# Fitting a helical minibinder to a DUF309 protein

A surface that mixes acidic, basic and oily side chains poses an awkward problem: a binder has to cover the nonpolar parts while giving nearby charges suitable partners or access to water. The site here, on a DUF309 domain-containing protein from a Deltaproteobacteria bacterium, was such a mixture, displayed on helices.

Target sequence: MSDFLDDDRTPILLHPARRIELLGRGRQLFNDEKFFEAHESWEDLWHVESGRDRVFVQGLIQVAAHFVHVRKGNWSGAKSVAQLAYEKLAVPPAHRLYRELDISPLFSALHYNLELLREWKPDAPPPPPDAFVVPKLFEK

Starting binder, 74 residues: STEERIEALEEKLEALEQMLDKLRAKKDRLRREGAPGAEVDRVIDLRMAISGSYMQADDELDEAEEELAEEEAQ

Co-folded model of the target and the binder:
Amino acid sequence: MSDFLDDDRTPILLHPARRIELLGRGRQLFNDEKFFEAHESWEDLWHVESGRDRVFVQGLIQVAAHFVHVRKGNWSGAKSVAQLAYEKLAVPPAHRLYRELDISPLFSALHYNLELLREWKPDAPPPPPDAFVVPKLFEK
Amino acid sequence: STEERIEALEEKLEALEQMLDKLRAKKDRLRREGAPGAEVDRVIDLRMAISGSYMQADDELDEAEEELAEEEAQ
């Protein structure tokens, strides 16, 4: 049984190797375009993260959610969650690396995809599905 | 009061967490059983919505706890 969940949200000591494992699992799932599974894997990490790390992992979760929405044609959800993710990943200092992950492709993809959705409204024609940038995450 | 708001948010988070756990288990079971993709997708859609609500409530709880700490430091 996992000791990572705590009702009062008191931080549980997170071993560095476990952070790397949980973060990497989400990266591989994301690169396989298993966006919902990446979302779940990063949620597991988020529950035990704190401080700035928790904010960045939340941003990663929201990037994965963005692509789930894109794949399902939920343009309103895709737009709103991408904005939330962009804000979290753009927090100063702007990070190209988060714990050895090169996150610059996520930031660039969010920027482009948000511009694509900028004027979208519920009664507008949908963007073409292949117009969205789907990045890959690499370690450095 | 800030304390009452914190308590309400903690109860909401607990309920949402239970729903998230149940929906993950349901999704995993449906996939093991070979359920139709549309049925799995409906569970995924609901879990995505609940996850969004959970993270929003978590942000609100952080804000309320900061407010309480500021009130107690006065």

The binder's first helix presented basic residues to an acidic patch on the target, while its second helix supplied most of the other contacts. Each round tested one replacement against the current lead, initially the starting binder. All structures and binding effects described here came from modelling, and none is an experimental finding.

Round 1. M55Y was predicted to be harmful. The methionine, on the binder's second helix, had nestled against target W46, Q58 and I61. With tyrosine the model could not place the binder reliably, so any blame on the rigid ring or its hydroxyl was conjecture.

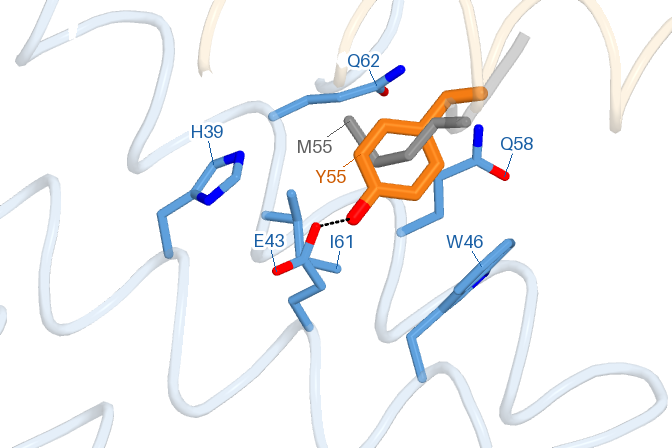
M55Y near target W46, Q58 and I61, with the old side chain in gray, the new one in orange and target residues in blue. Here and below, any dashes link polar atoms that lie close in one sampled model; the text follows the consensus of the predictions, so the two can differ.

Round 2. K27E, in the first helix, was predicted to destabilize the complex severely. The lysine had rested against target F36 and formed a salt bridge with E40. No dependable binding geometry emerged for glutamate, plausibly because an attraction to E40 had become a repulsion.

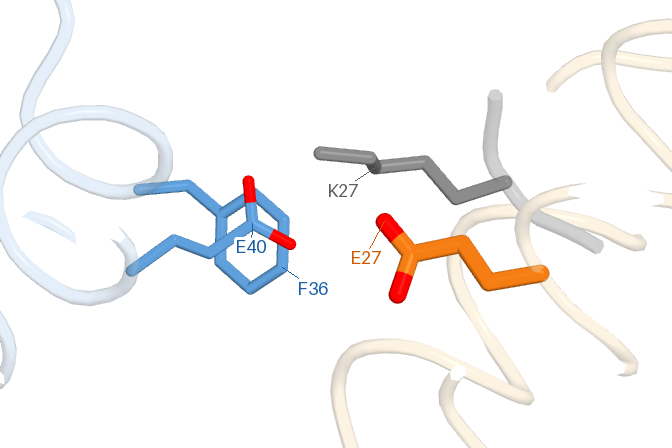
K27E beside target F36 and E40.

Round 3. Lengthening a second-helix acid with D58E was predicted to be harmful. Aspartate had touched target W46 and paired with target R9 and R54. Glutamate kept R54 and hydrogen-bonded to target Q58, while binder M55 reached target Q62. These gains apparently did not make up for losing R9 and W46.

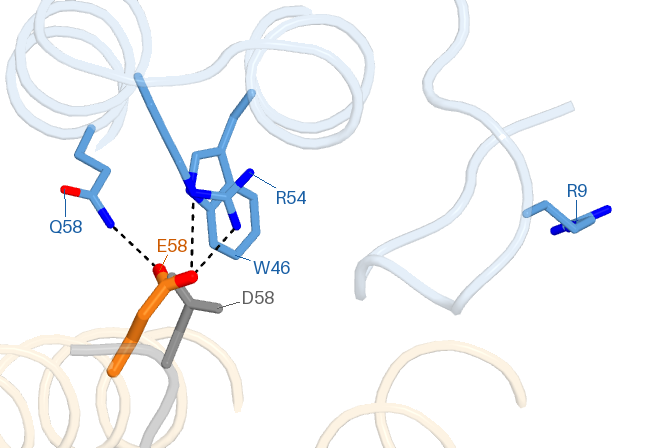
D58E with target R9, W46, R54 and Q58.

Round 4. R47E was predicted to be very harmful. This second-helix arginine had leaned on target F36 and formed salt bridges with E40 and E43. The variant's placement was uncertain, but putting a carboxylate beside those glutamates was a likely source of trouble.

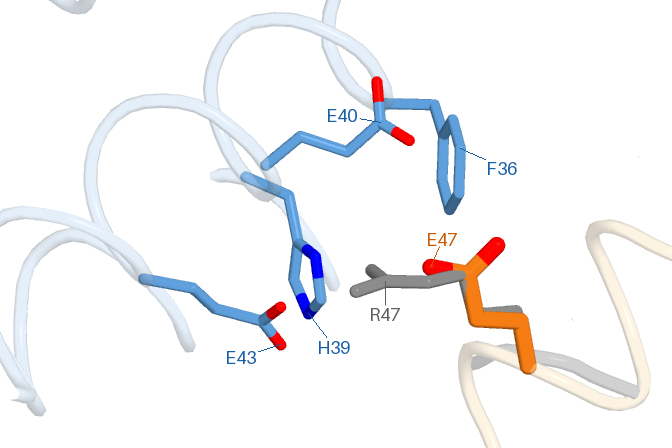
R47E near target F36, E40 and E43.

Round 5. Trimming the second helix with M48A was predicted to destabilize the complex greatly. Methionine had reached among target F36, H39, A65 and V68, a largely nonpolar cluster. The alanine variant gave no trustworthy pose, and its methyl group was probably too small to fill that space.

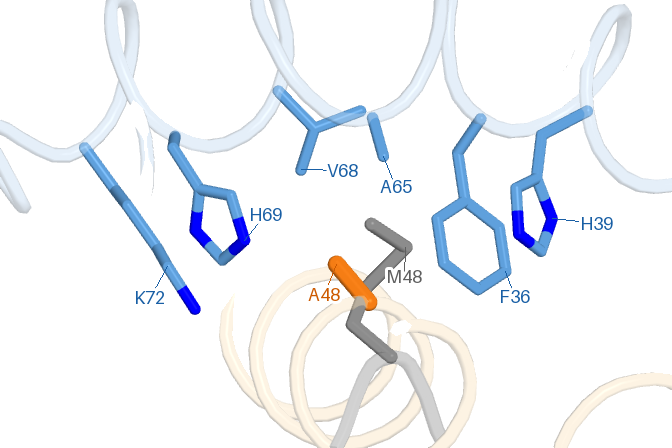
M48A among target F36, H39, A65 and V68.

Round 6. G52D was predicted to be helpful, and the variant became the current lead. Glycine, midway along the second helix, had made no lasting contact, whereas aspartate hydrogen-bonded to target H69. Binder D59 also gained a salt bridge to target K88. The new links seemed to outweigh the loss of contacts from binder R24, D41 and Y54 to target E43, K72 and H47, respectively. Replacing flexible glycine may also have steadied the helix.

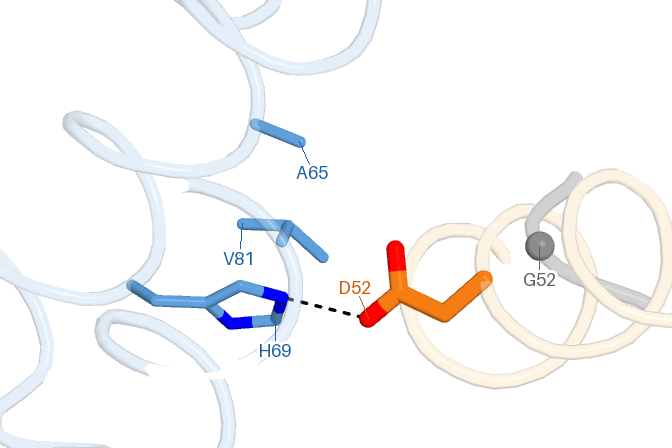
G52D near target A65, H69 and V81.

Round 7. D45S was predicted to be strongly harmful. The second-helix aspartate had lain against target K72 and formed a salt bridge with it. Serine, shorter and uncharged, only grazed the lysine, suggesting that the charge pair mattered.

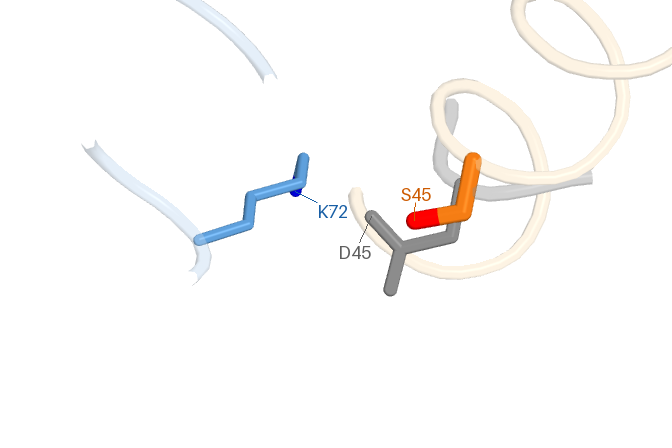
D45S beside target K72.

Round 8. D58N was predicted to stabilize the complex substantially, and it joined G52D in the current lead. By then the aspartate touched target W46 but no longer showed its original salt bridges. Asparagine kept the W46 contact and added a hydrogen bond to target Q58. A neutral amide may have been easier to shelter beside tryptophan than an unpaired carboxylate. The hydrogen bond alone was a weak explanation, since D58E had made one too.

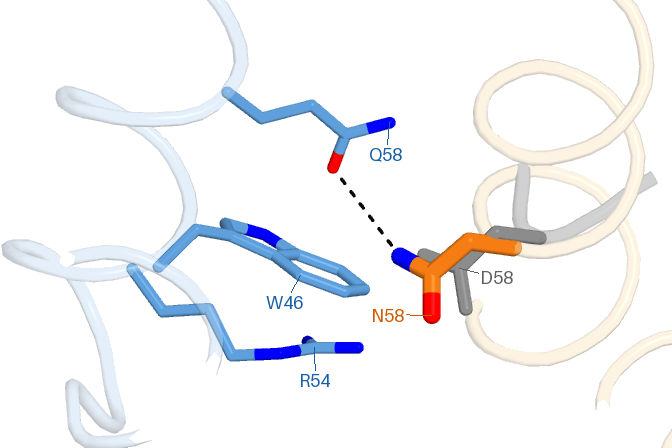
D58N with target W46, R54 and Q58.

Round 9. D45W was predicted to be very harmful. It removed the acid that paired with target K72, and the binder no longer settled into a credible pose. Lost charge, added bulk or both could have been responsible.

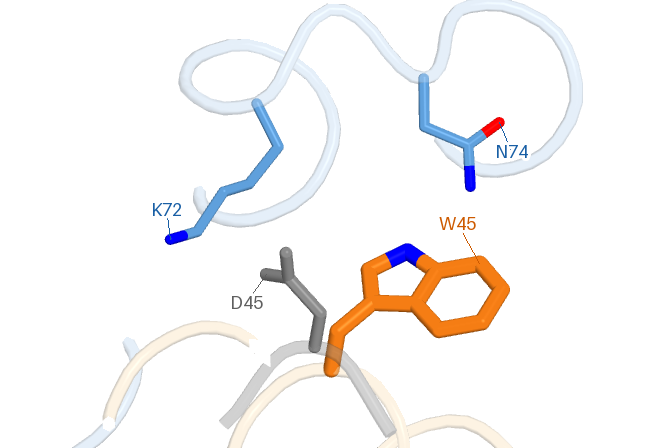
D45W near target K72 and N74.

Round 10. D45Y was predicted to destabilize the complex sharply. Tyrosine lay against target H69 and K72 in place of the salt bridge, and the binder shifted. Binder R24 regained target E43, but binder R47, S51 and D52 lost their links to target E40, H39 and H69, respectively. With small and large neutral residues both faring badly, position 45 appeared to need its negative charge.

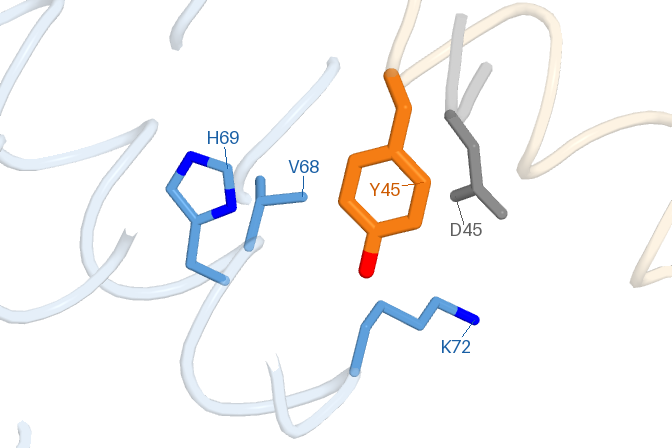
D45Y near target V68, H69 and K72.

Round 11. M55E was predicted to be highly harmful. Methionine had contacted target W46, Q58 and I61, with a backbone hydrogen bond to Q58, while glutamate found no steady partner. The binder moved, losing the salt bridges from its R24 and R47 to target E40 and the contact between its M48 and target F36. A charged group probably suited this partly nonpolar spot poorly.

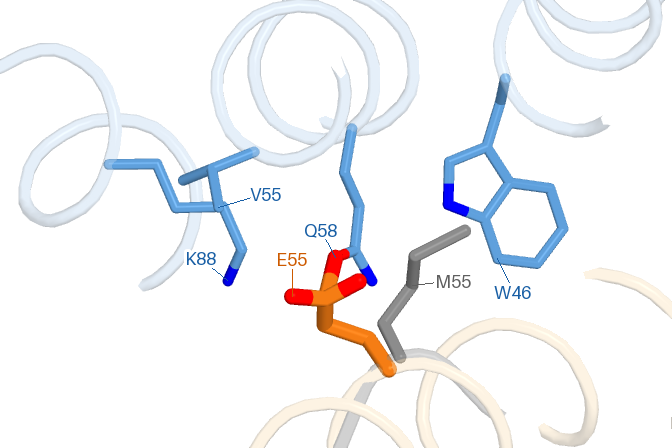
M55E with target W46, V55, Q58 and K88, showing the old binder laid onto the new pose.

Round 12. R47N was predicted to be harmless but no improvement, so the lead kept arginine. Asparagine gave up the salt bridges to target E40 and E43 and touched F36 instead. Binder D45 gained close contact with target K72, while binder R24 fitted less snugly against E40. The arginine's charge pairs thus looked dispensable in this lead, pointing to repulsion as the problem with R47E.

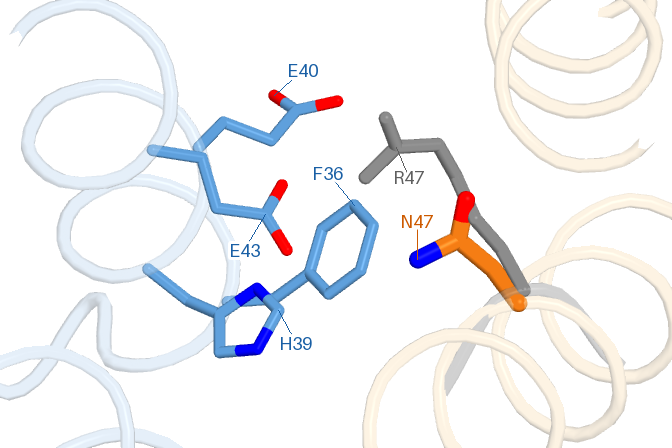
R47N near target F36, E40 and E43.

Round 13. M55F was predicted to stabilize the complex and was carried into the current lead. Phenylalanine kept methionine's contacts with target W46, Q58 and I61, although the hydrogen bonds to Q58 from both this position and binder N58 disappeared. A broad nonpolar ring may have filled the space better. Tyrosine's poorer result could then reflect the cost of burying a hydroxyl, though it had been tested in the starting binder.

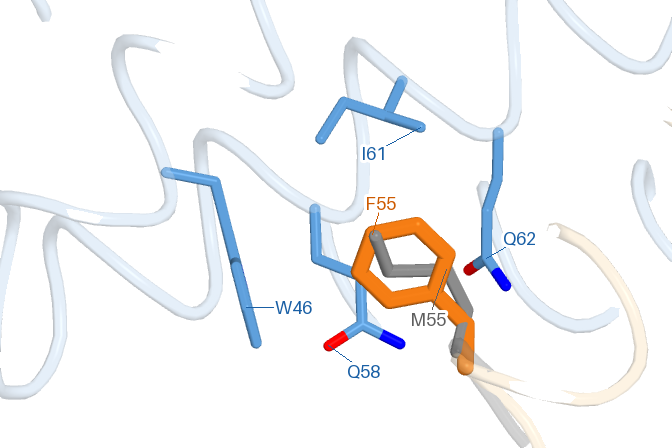
M55F against target W46, Q58, I61 and Q62.

Round 14. R47S was predicted to leave binding about the same and was not adopted. Serine touched target F36 without arginine's salt bridges to E40 and E43, and binder F55 picked up a contact with E43. Even a small neutral side chain seemed sufficient here.

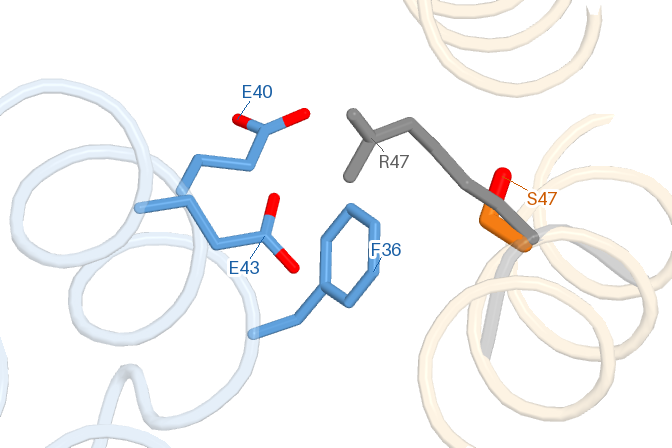
R47S near target F36, E40 and E43.

Round 15. D52T was predicted to be harmful. Threonine lost aspartate's hydrogen bond to target H69 and made no persistent contact of its own, and binder M48 also lost touch with H69. Like glycine, it apparently could not engage the histidine as the carboxylate had.

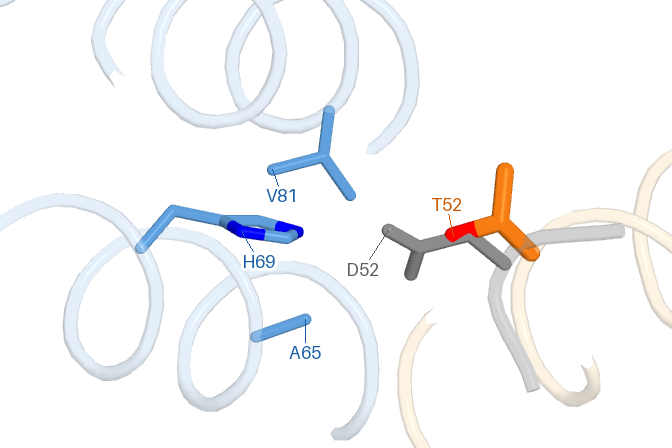
D52T near target A65, H69 and V81.

Round 16. D21F, in the first helix, was predicted to be harmless, with no benefit to earn it a place in the lead. Neither aspartate nor phenylalanine made a sustained contact with the target, which probably explained why so large a chemical change mattered so little.

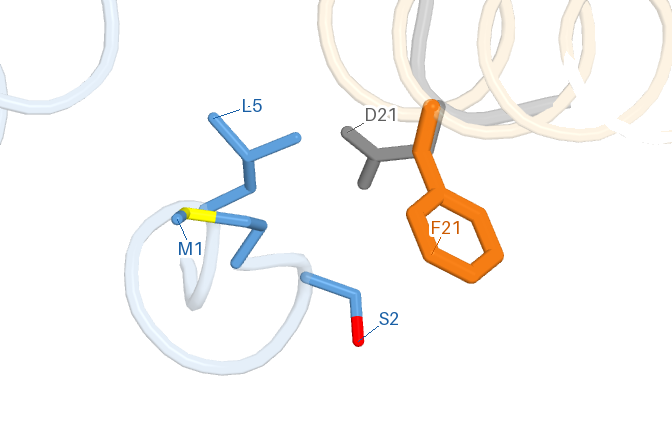
D21F with target M1, S2 and L5.

Round 17. R47H was predicted to make little difference, and arginine stayed. Histidine traded the salt bridges to target E40 and E43 for contact with F36 and a hydrogen bond to E43. Binder R24 gained a salt bridge to E43 and a hydrogen bond to the E40 backbone, but binder D28 came close to the like-charged E40. These changes may have roughly cancelled.

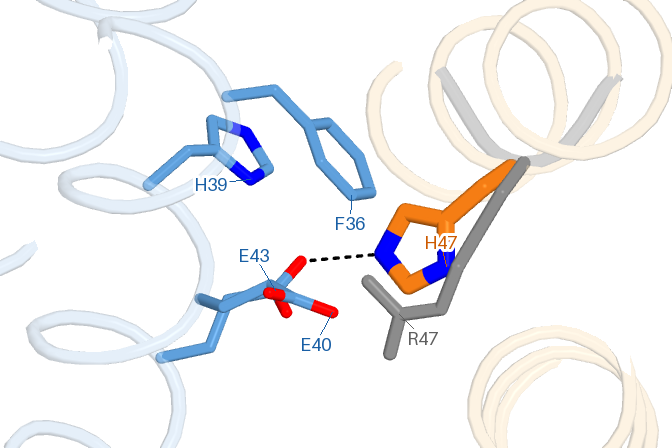
R47H near target F36, E40 and E43.

The best design overall carried G52D/M55F/D58N. It was predicted to form a much more stable complex than the starting binder, and its interface was modelled with confidence.

Final binder: STEERIEALEEKLEALEQMLDKLRAKKDRLRREGAPGAEVDRVIDLRMAISDSYFQANDELDEAEEELAEEEAQ

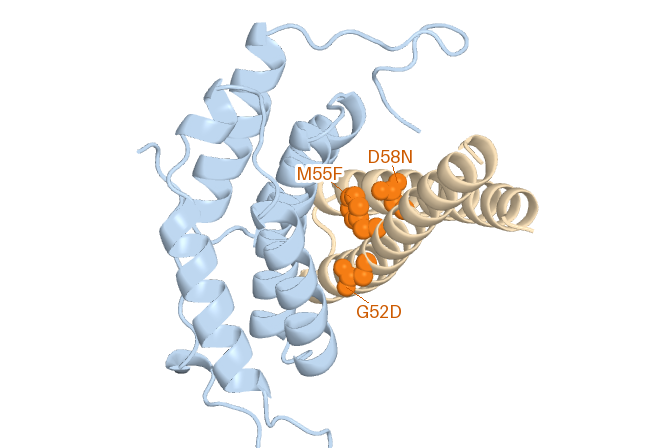
The final complex, with the target in pale blue, the binder in pale orange and side chains that differ from the start as orange spheres.

For this target, the predictions favored a nonpolar center on the binder's second helix. Position 48 did best with methionine reaching target F36, H39, A65, V68 and H69, and position 55 with phenylalanine against target W46, Q58 and I61. Neutral asparagine at 58, beside W46, was preferred to either acid.

Around that center, the models favored matched polar partners: binder K27 for target E40, D45 for K72, and D52 for H69. Binder R24, R31, I44, S51, Y54 and D59 also contacted the target in the final model, but were never varied. Position 47 accepted arginine, asparagine, serine or histidine, and position 21 tolerated phenylalanine without gaining from it.

The predictions argued against acids at binder positions 27 and 47, which faced the target's glutamates, and against glutamate or tyrosine at 55. They also disfavored shrinking M48 to alanine or giving up the aspartates at 45 and 52.